Designing a minibinder for an HNH endonuclease

The starting design is a 63-residue, three-helix minibinder set against an HNH endonuclease from Pseudomonadota. All structures and binding changes here are computed, and none has been checked by measurement.

Target: MADMRLTFVRQIERRSSDGRLMGLFRCSCGAETEVAIGRVKAGTTKSCGCLRREIPPNTLKHGRHGSPEYSSWTSMKRRCLDASHKDFARYGAKGITVHPEWINSFQAFFAHIGERPPGTTLDRIDGKRGYEPGNVRWATPKVQAHNRASLVLVKTDAGIVPVIEYARALGISGGAALMRLRRGKLEGATYA

Starting binder: MEEFREAVRRIVREFVEARKAGGDLDEVRKAYKREFAAFLEGADREMRDLYVNYAIEFMAELL

Predicted starting complex, target first:
Amino acid sequence: MADMRLTFVRQIERRSSDGRLMGLFRCSCGAETEVAIGRVKAGTTKSCGCLRREIPPNTLKHGRHGSPEYSSWTSMKRRCLDASHKDFARYGAKGITVHPEWINSFQAFFAHIGERPPGTTLDRIDGKRGYEPGNVRWATPKVQAHNRASLVLVKTDAGIVPVIEYARALGISGGAALMRLRRGKLEGATYA
Amino acid sequence: MEEFREAVRRIVREFVEARKAGGDLDEVRKAYKREFAAFLEGADREMRDLYVNYAIEFMAELL
């Protein structure tokens, strides 16, 4: 049976959706939580919720939080699922998804993709598909620029074509063409 | 108890409500990030990772 774990820190300015006075409380587990002051005073709220989360200390200590792989996993989910993220418009809003098992399990994601080689970042093999088994890899920035260039269309004298195809005609890499396009320096082509 | 998760859900819900209301997206994002950073003040790395991922997952449920 759990005792009170919350210690009052301060009242906060934001109120609950129903107008209750809110306080910031520090939980003995190390977390802080915003709770209606009255609920803590009445004893109906006793922790930040840590009692329900079965996260063994060894798992937290020996997990891969803070690793490049964990950061990549979180960033992938931000791009696809987090409307507050700057890249959501290019990913989640366009229907780029994350494999359901990976949403709630870093371990499942890591078991599939493995350790990140130096100098690489998470990439989708087929940019028209989501983050899913068989469609993710660790890739260099150069490879990723190539993949992005296959998806970007440009307007040229010959019509609308993928920028990577235009780049091939110029004898430069898709990444180089895309960079020039973004800077307004790609001769004969503009965004379509 | 899920008081911590309730706080995260409230912060996320407020963002979604403000976004739906058609406010300046940059200002709405800044307010959300500021509020969530204040919520995370004092949390160690493991708890920050947990809270951030929970917020993302809840955001996905609302969208």

The binder's third helix supplies most contacts, running from target His65 past Tyr70 and Lys77 to Leu81. Its first two helices meet the target loop at Ala83 and Ser84. Each variant mutates the running best, initially this design.

Problem: What follows from p.Phe36Lys, p.Val52Leu and p.Glu57Asn? Phe36 in helix 2 has no steady contact. In helix 3, Val52 grazes target Thr74 and Arg78, while Glu57 salt-bridges target Lys77 and hydrogen-bonds to Asn104.

Solution: A predicted loss, with no reliable placement. Asparagine gives up the charge pairing, but the three mutations cannot be judged separately.

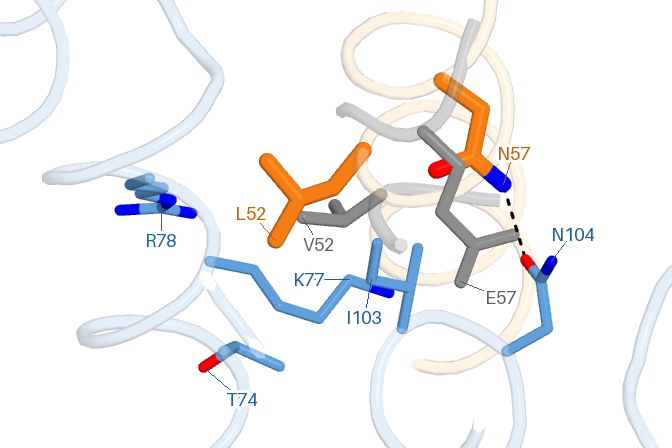
Mutations p.Glu57Asn and p.Val52Leu near target Lys77, Arg78 and Asn104, with old side chains gray, new ones orange and target residues blue. Throughout, dashed lines are the polar contacts of just the one model drawn; only those that persist from model to model count as bonds in the text.

Problem: Asn53 in helix 3 hydrogen-bonds to target Tyr70, Thr74 and Lys77 and rests on Trp73; Glu57 pairs with that lysine. How do p.Asn53Leu and p.Glu57Arg fare?

Solution: The predicted loss is large and the pose uncertain. Leucine's side chain cannot hydrogen-bond, and arginine may repel the lysine.

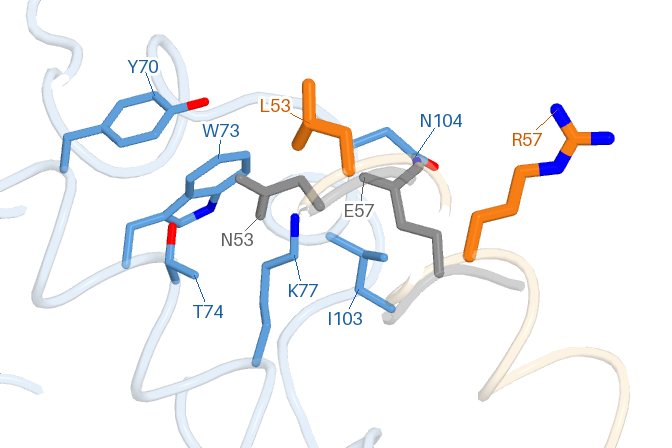
Mutations p.Asn53Leu and p.Glu57Arg, overlaid on the earlier pose, near target Tyr70 and Lys77.

Problem: What about p.Val52Leu with p.Phe58Ala, both in helix 3? Val52 brushes target Thr74 and Arg78; Phe58 has no lasting target contact.

Solution: This brings a predicted loss and no dependable pose. Removing the ring might weaken the binder's own packing.

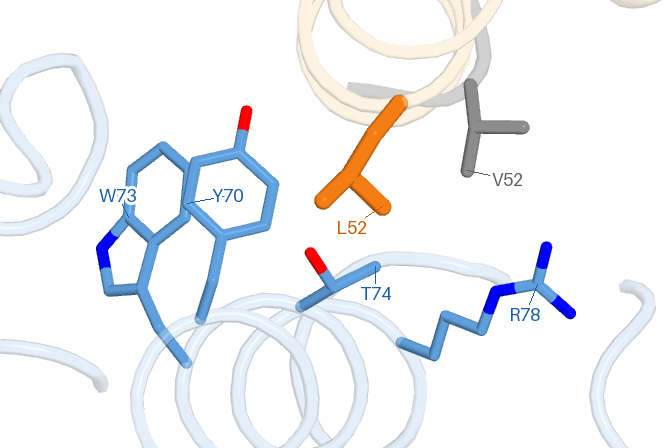
Mutation p.Val52Leu, overlaid on the earlier pose, near target Thr74 and Arg78.

Problem: Neither Met1 at the binder's tip nor Glu3 in helix 1 steadily touches the target. Do p.Met1Gln and p.Glu3Val matter?

Solution: They give a large predicted loss, and docking becomes uncertain. The contacts do not explain it.

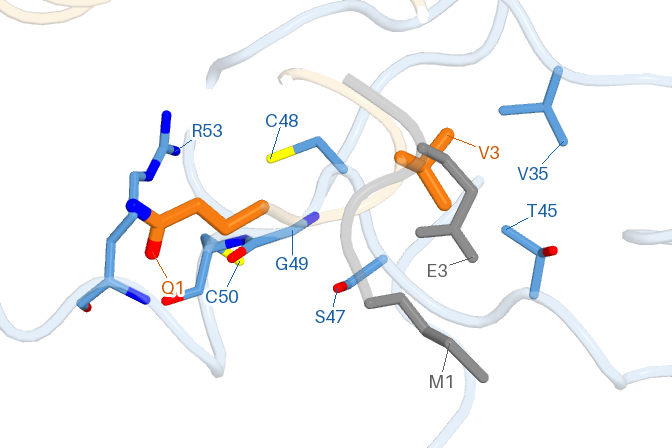
Mutations p.Glu3Val and p.Met1Gln, overlaid on the earlier pose, near target Cys48, Cys50 and Arg53.

Problem: What if p.Glu3Pro accompanies p.Val52Leu? Glu3 has no steady partner, and Val52 only skims target Thr74 and Arg78.

Solution: A predicted gain makes this the running best. Neither new residue holds a target contact; the pose shifts, and binder Glu57 loses its bond to target Asn104. Proline may suit the start of a helix, though the contacts offer no explanation.

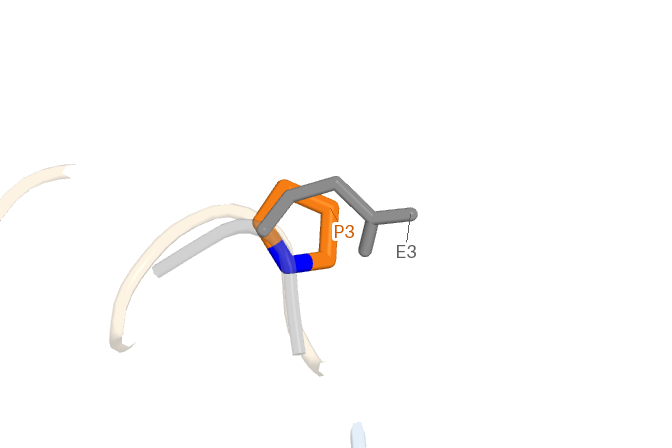
Mutation p.Glu3Pro, with the old binder overlaid on the new pose and no target residue close enough to draw.

Problem: In helix 3, Glu46 lies against target His65, while Asn53 bonds to target Tyr70 and Lys77 and touches Trp73. What do p.Glu46Met and p.Asn53Asp do?

Solution: The model predicts a large loss and cannot settle on a pose. One mutation removes a negative charge and the other adds one; neither is isolated.

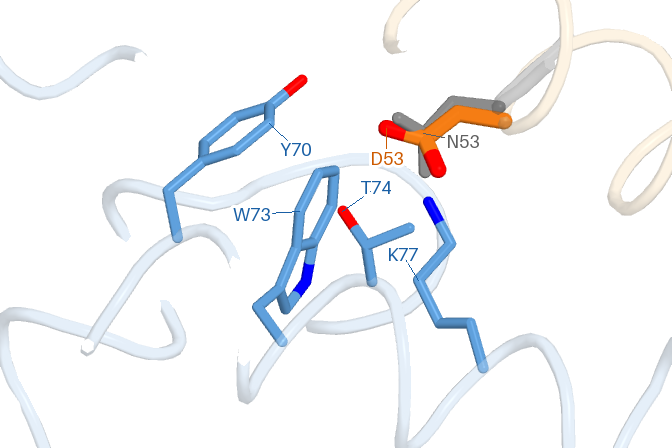
Mutation p.Asn53Asp, overlaid on the earlier pose, near target Tyr70, Trp73 and Lys77.

Problem: Arg19 in helix 1 touches target Ala83, and Asp26 in helix 2 has no steady partner. How do p.Arg19Phe and p.Asp26Ala compare?

Solution: Both are carried forward on a predicted gain. Phe19 still meets Ala83, Ala26 stays clear, and the shifted pose brings binder Phe4 onto target Glu54. A nonpolar ring plausibly suits alanine's methyl group, though the credit is shared.

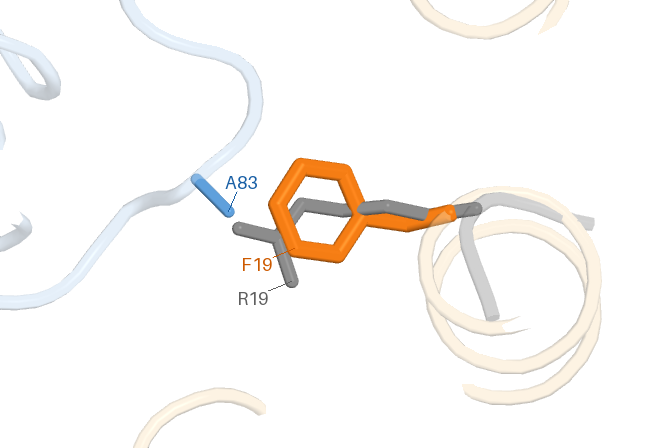
Mutation p.Arg19Phe beside target Ala83, with the old binder overlaid on the new pose.

Problem: Glu14 in helix 1 and Glu35 in helix 2 lack steady target contacts. What comes of p.Glu14Asp and p.Glu35Arg?

Solution: Another predicted gain updates the running best. Neither new side chain engages the target, but binder Pro3, Phe4 and Met47 pick up target Glu54, Cys29 and Leu51, respectively. The effect appears indirect.

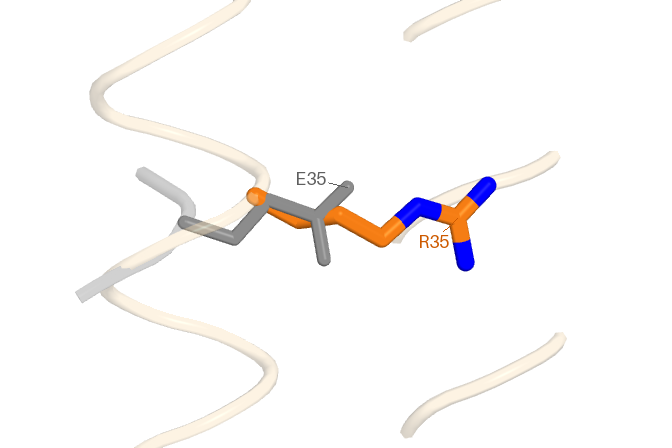
Mutation p.Glu35Arg, with no target residue close enough to draw.

Problem: How do p.Phe4Leu, p.Phe19Met and p.Asp49Tyr fare? Phe4 in helix 1 covers target Cys29, Cys50, Leu51 and Glu54. Phe19 touches target Ala83, and Asp49 in helix 3 touches target Tyr70.

Solution: The result is a predicted loss. Met19 and Tyr49 keep their partners, but Leu4 misses Cys29. Binder Pro3 leaves target Glu54 and binder Glu2 approaches it, so repulsion may compound thinner packing.

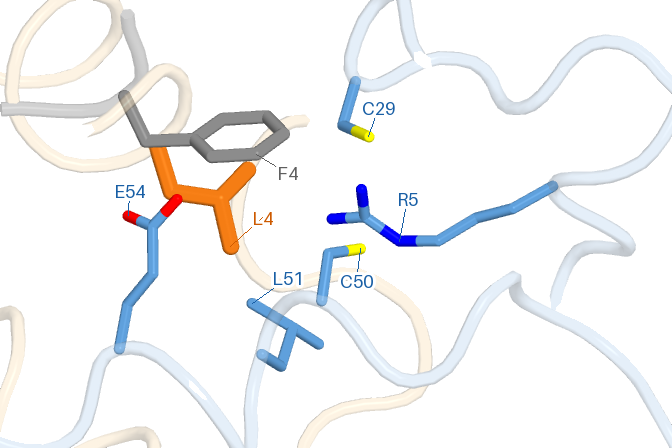
Mutation p.Phe4Leu near target Cys29, Cys50, Leu51 and Glu54.

Problem: Tyr32 in helix 2 leans on target Ser84; the loop residue Glu41 touches target Ala2 and makes a backbone hydrogen bond with target Arg5. What happens with p.Tyr32Asp and p.Glu41Arg?

Solution: A large predicted loss follows, without a trustworthy pose. Aspartate may not replace the ring's packing, and the new arginine could repel target Arg5.

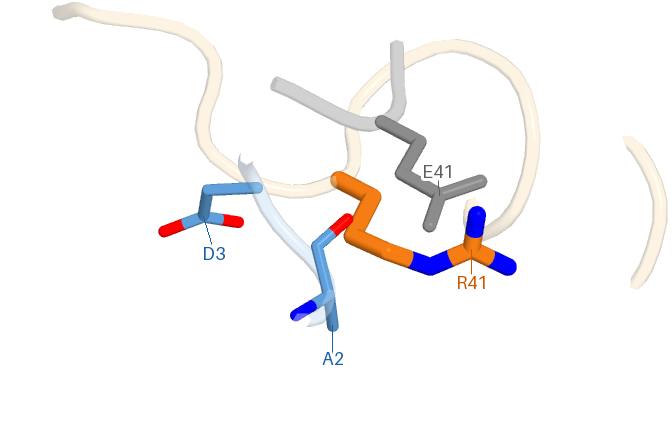
Mutation p.Glu41Arg, overlaid on the earlier pose, near target Ala2 and Asp3.

Problem: Phe15 in helix 1 sits on target Ala83 and Ser84. Tyr51 in helix 3 packs against target Leu51 and hydrogen-bonds to its backbone. What of p.Phe15Thr and p.Tyr51Ile?

Solution: The predicted loss is large, leaving placement unresolved. Losing both rings probably costs packing, and isoleucine lacks tyrosine's hydroxyl.

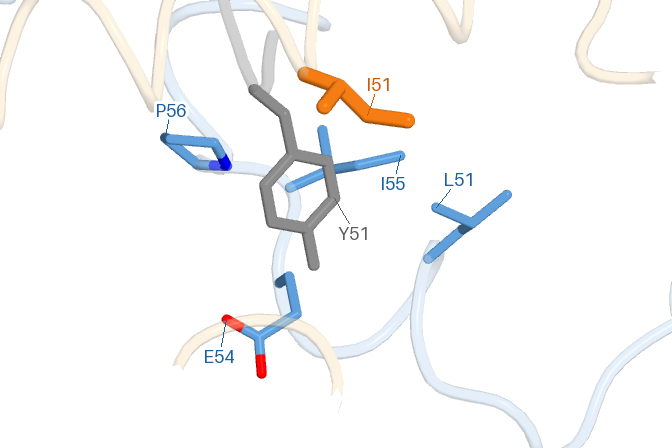
Mutation p.Tyr51Ile near target Leu51, Glu54 and Ile55.

Problem: With the same contacts at stake, how do p.Phe15Leu and p.Tyr51Phe do?

Solution: Again there is a large predicted loss and no clear pose. Keeping a ring at 51 is not enough, suggesting that its hydroxyl, the ring at 15, or both matter.

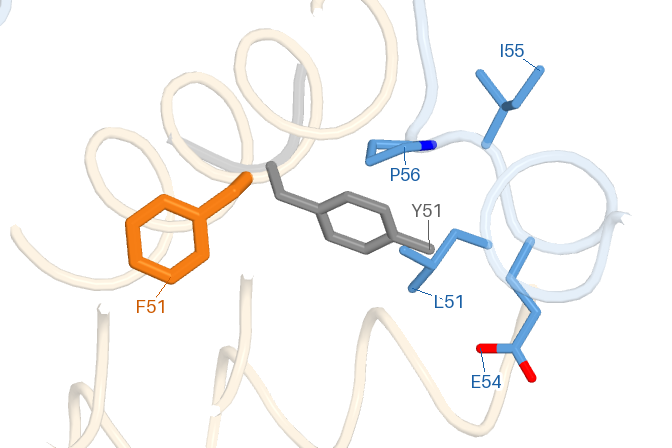
Mutation p.Tyr51Phe, overlaid on the earlier pose, near target Leu51 and Ile55.

Problem: What follows from p.Asp44Gly, p.Glu46Tyr and p.Tyr54Phe? Asp44 in a loop and Glu46 both salt-bridge target Arg52; Glu46 also pairs with target Lys61 and touches His65. Tyr54 in helix 3 has no steady partner.

Solution: Together they produce a large predicted loss. Gly44 and Phe54 hold no contact, Tyr46 retains only His65, and backbone bonds to target Glu54 vanish. Removing acids from this basic patch is a likely cause.

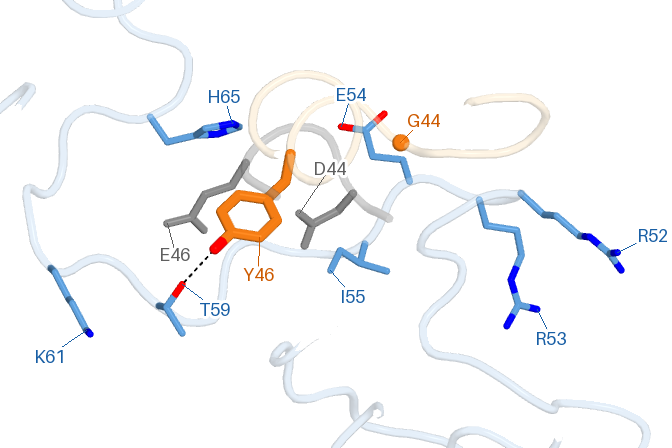
Mutations p.Glu46Tyr and p.Asp44Gly near target Arg52, Lys61 and His65.

Problem: Phe4 covers the patch around target Cys50 and Leu51, and Leu50 in helix 3 meets target Ile55. What do p.Phe4Arg and p.Leu50Lys bring?

Solution: They bring a predicted loss. Both new residues disengage, the pose moves, and binder Glu46 parts from target Arg52. Charges probably suit these largely nonpolar spots poorly.

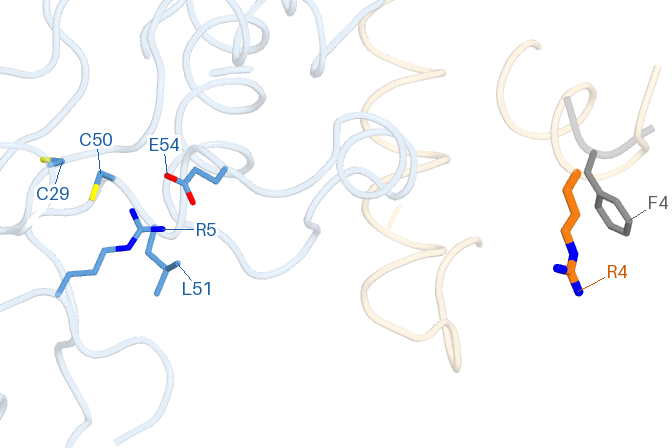
Mutation p.Phe4Arg near target Cys29, Cys50 and Leu51.

Problem: Binder Arg5 in helix 1 hydrogen-bonds with target Glu54, and Ala60 in helix 3 rests on target Leu81. How do p.Arg5Phe and p.Ala60Val fare?

Solution: No convincing pose emerges, and the predicted loss is large. Phenylalanine lacks arginine's side-chain donors, while branched valine might crowd Leu81.

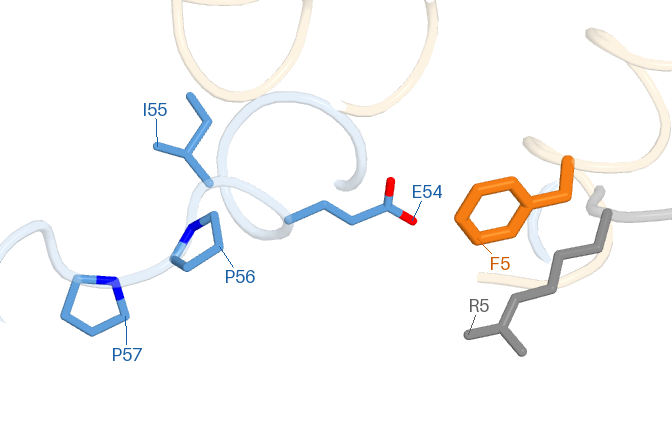
Mutation p.Arg5Phe near target Glu54, Ile55 and Pro56.

Problem: What about p.Arg29Met, p.Asn53Asp and p.Glu57Asn? Arg29 in helix 2 bonds to the backbone of target Ala83 and touches Ser84. Asn53 bonds to target Tyr70, Thr74 and Lys77; Glu57 pairs with Lys77 and touches Asn104.

Solution: The trio gives a predicted gain and becomes the running best. The binder shifts, giving up contacts with target Glu54. Met29 packs against target Phe88 and Ala89, Asp53 only grazes Lys77, and Asn57 hydrogen-bonds to Asn104. Binder Phe15, Phe19 and Leu25 reach target Phe88, Ala93 and Ala89, respectively, so broader nonpolar packing may outweigh the lost bonds. Asp53 and Asn57 each appeared in earlier predicted losses, which suggests that context matters.

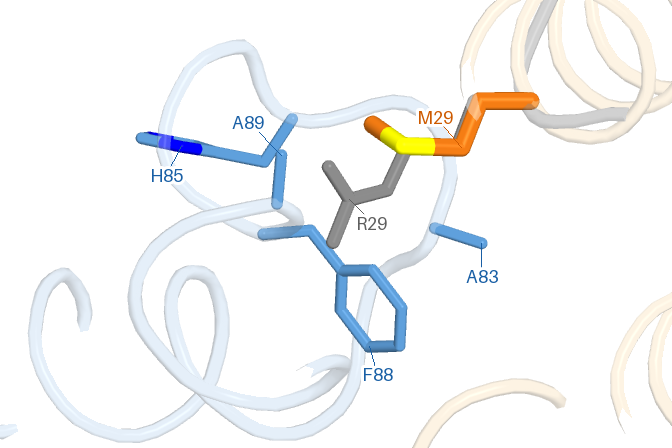
Mutation p.Arg29Met near target Ala83, Phe88 and Ala89, with the old binder overlaid on the new pose.

Problem: In helix 2, Leu25 touches target Ala89 and Ala93, and Met29 touches target Phe88 and Ala89. What do p.Leu25Met and p.Met29Tyr do?

Solution: A large predicted loss results. The pose shifts, Met25 disengages and Tyr29 keeps only Phe88, although binder Ile56 gains target Arg78. Shape seems to count here as well as hydrophobicity.

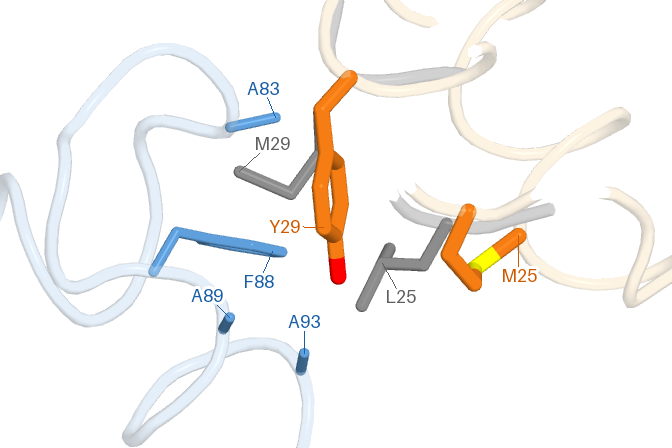
Mutations p.Met29Tyr and p.Leu25Met near target Phe88, Ala89 and Ala93, with the old binder overlaid on the new pose.

The best design overall carries p.Glu3Pro, p.Glu14Asp, p.Arg19Phe, p.Asp26Ala, p.Arg29Met, p.Glu35Arg, p.Val52Leu, p.Asn53Asp and p.Glu57Asn. It shows a large predicted gain over the start, with a confidently modelled interface.

Final binder: MEPFREAVRRIVRDFVEAFKAGGDLAEVMKAYKRRFAAFLEGADREMRDLYLDYAINFMAELL

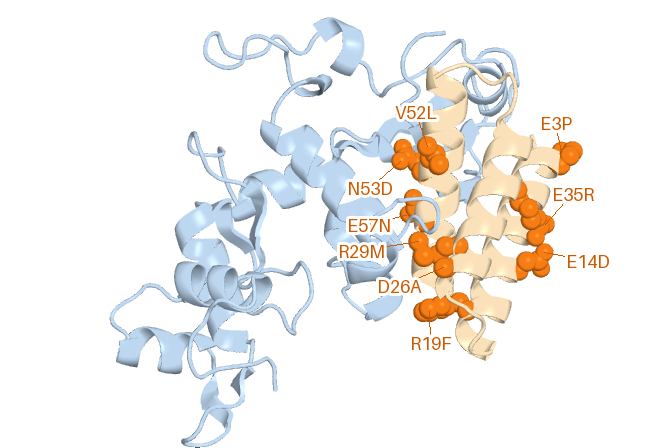
The final complex, with the target pale blue, the binder pale orange and side chains that differ from the start as orange spheres.

The predictions favor nonpolar cover for target Leu81, Ala83, Phe88, Ala89 and Ala93. On the binder, that means phenylalanine rings at 15 and 19, aliphatic Leu25, flexible Met29 and Leu63 against this surface, with Ile56, Met59 and small Ala60 around target Leu81. Binder Tyr32 and Lys33 pack on target Ser84, and polar Asn57 hydrogen-bonds to target Asn104.

They disfavor variants that shrink binder Phe15 or Tyr32, reshape Leu25 and Met29, or put arginine at 57 facing target Lys77. In the earlier pose, they also disfavor removing acids near target Arg52 or charging binder positions 4 and 50. Since every variant combines mutations, these preferences are inferences about combinations.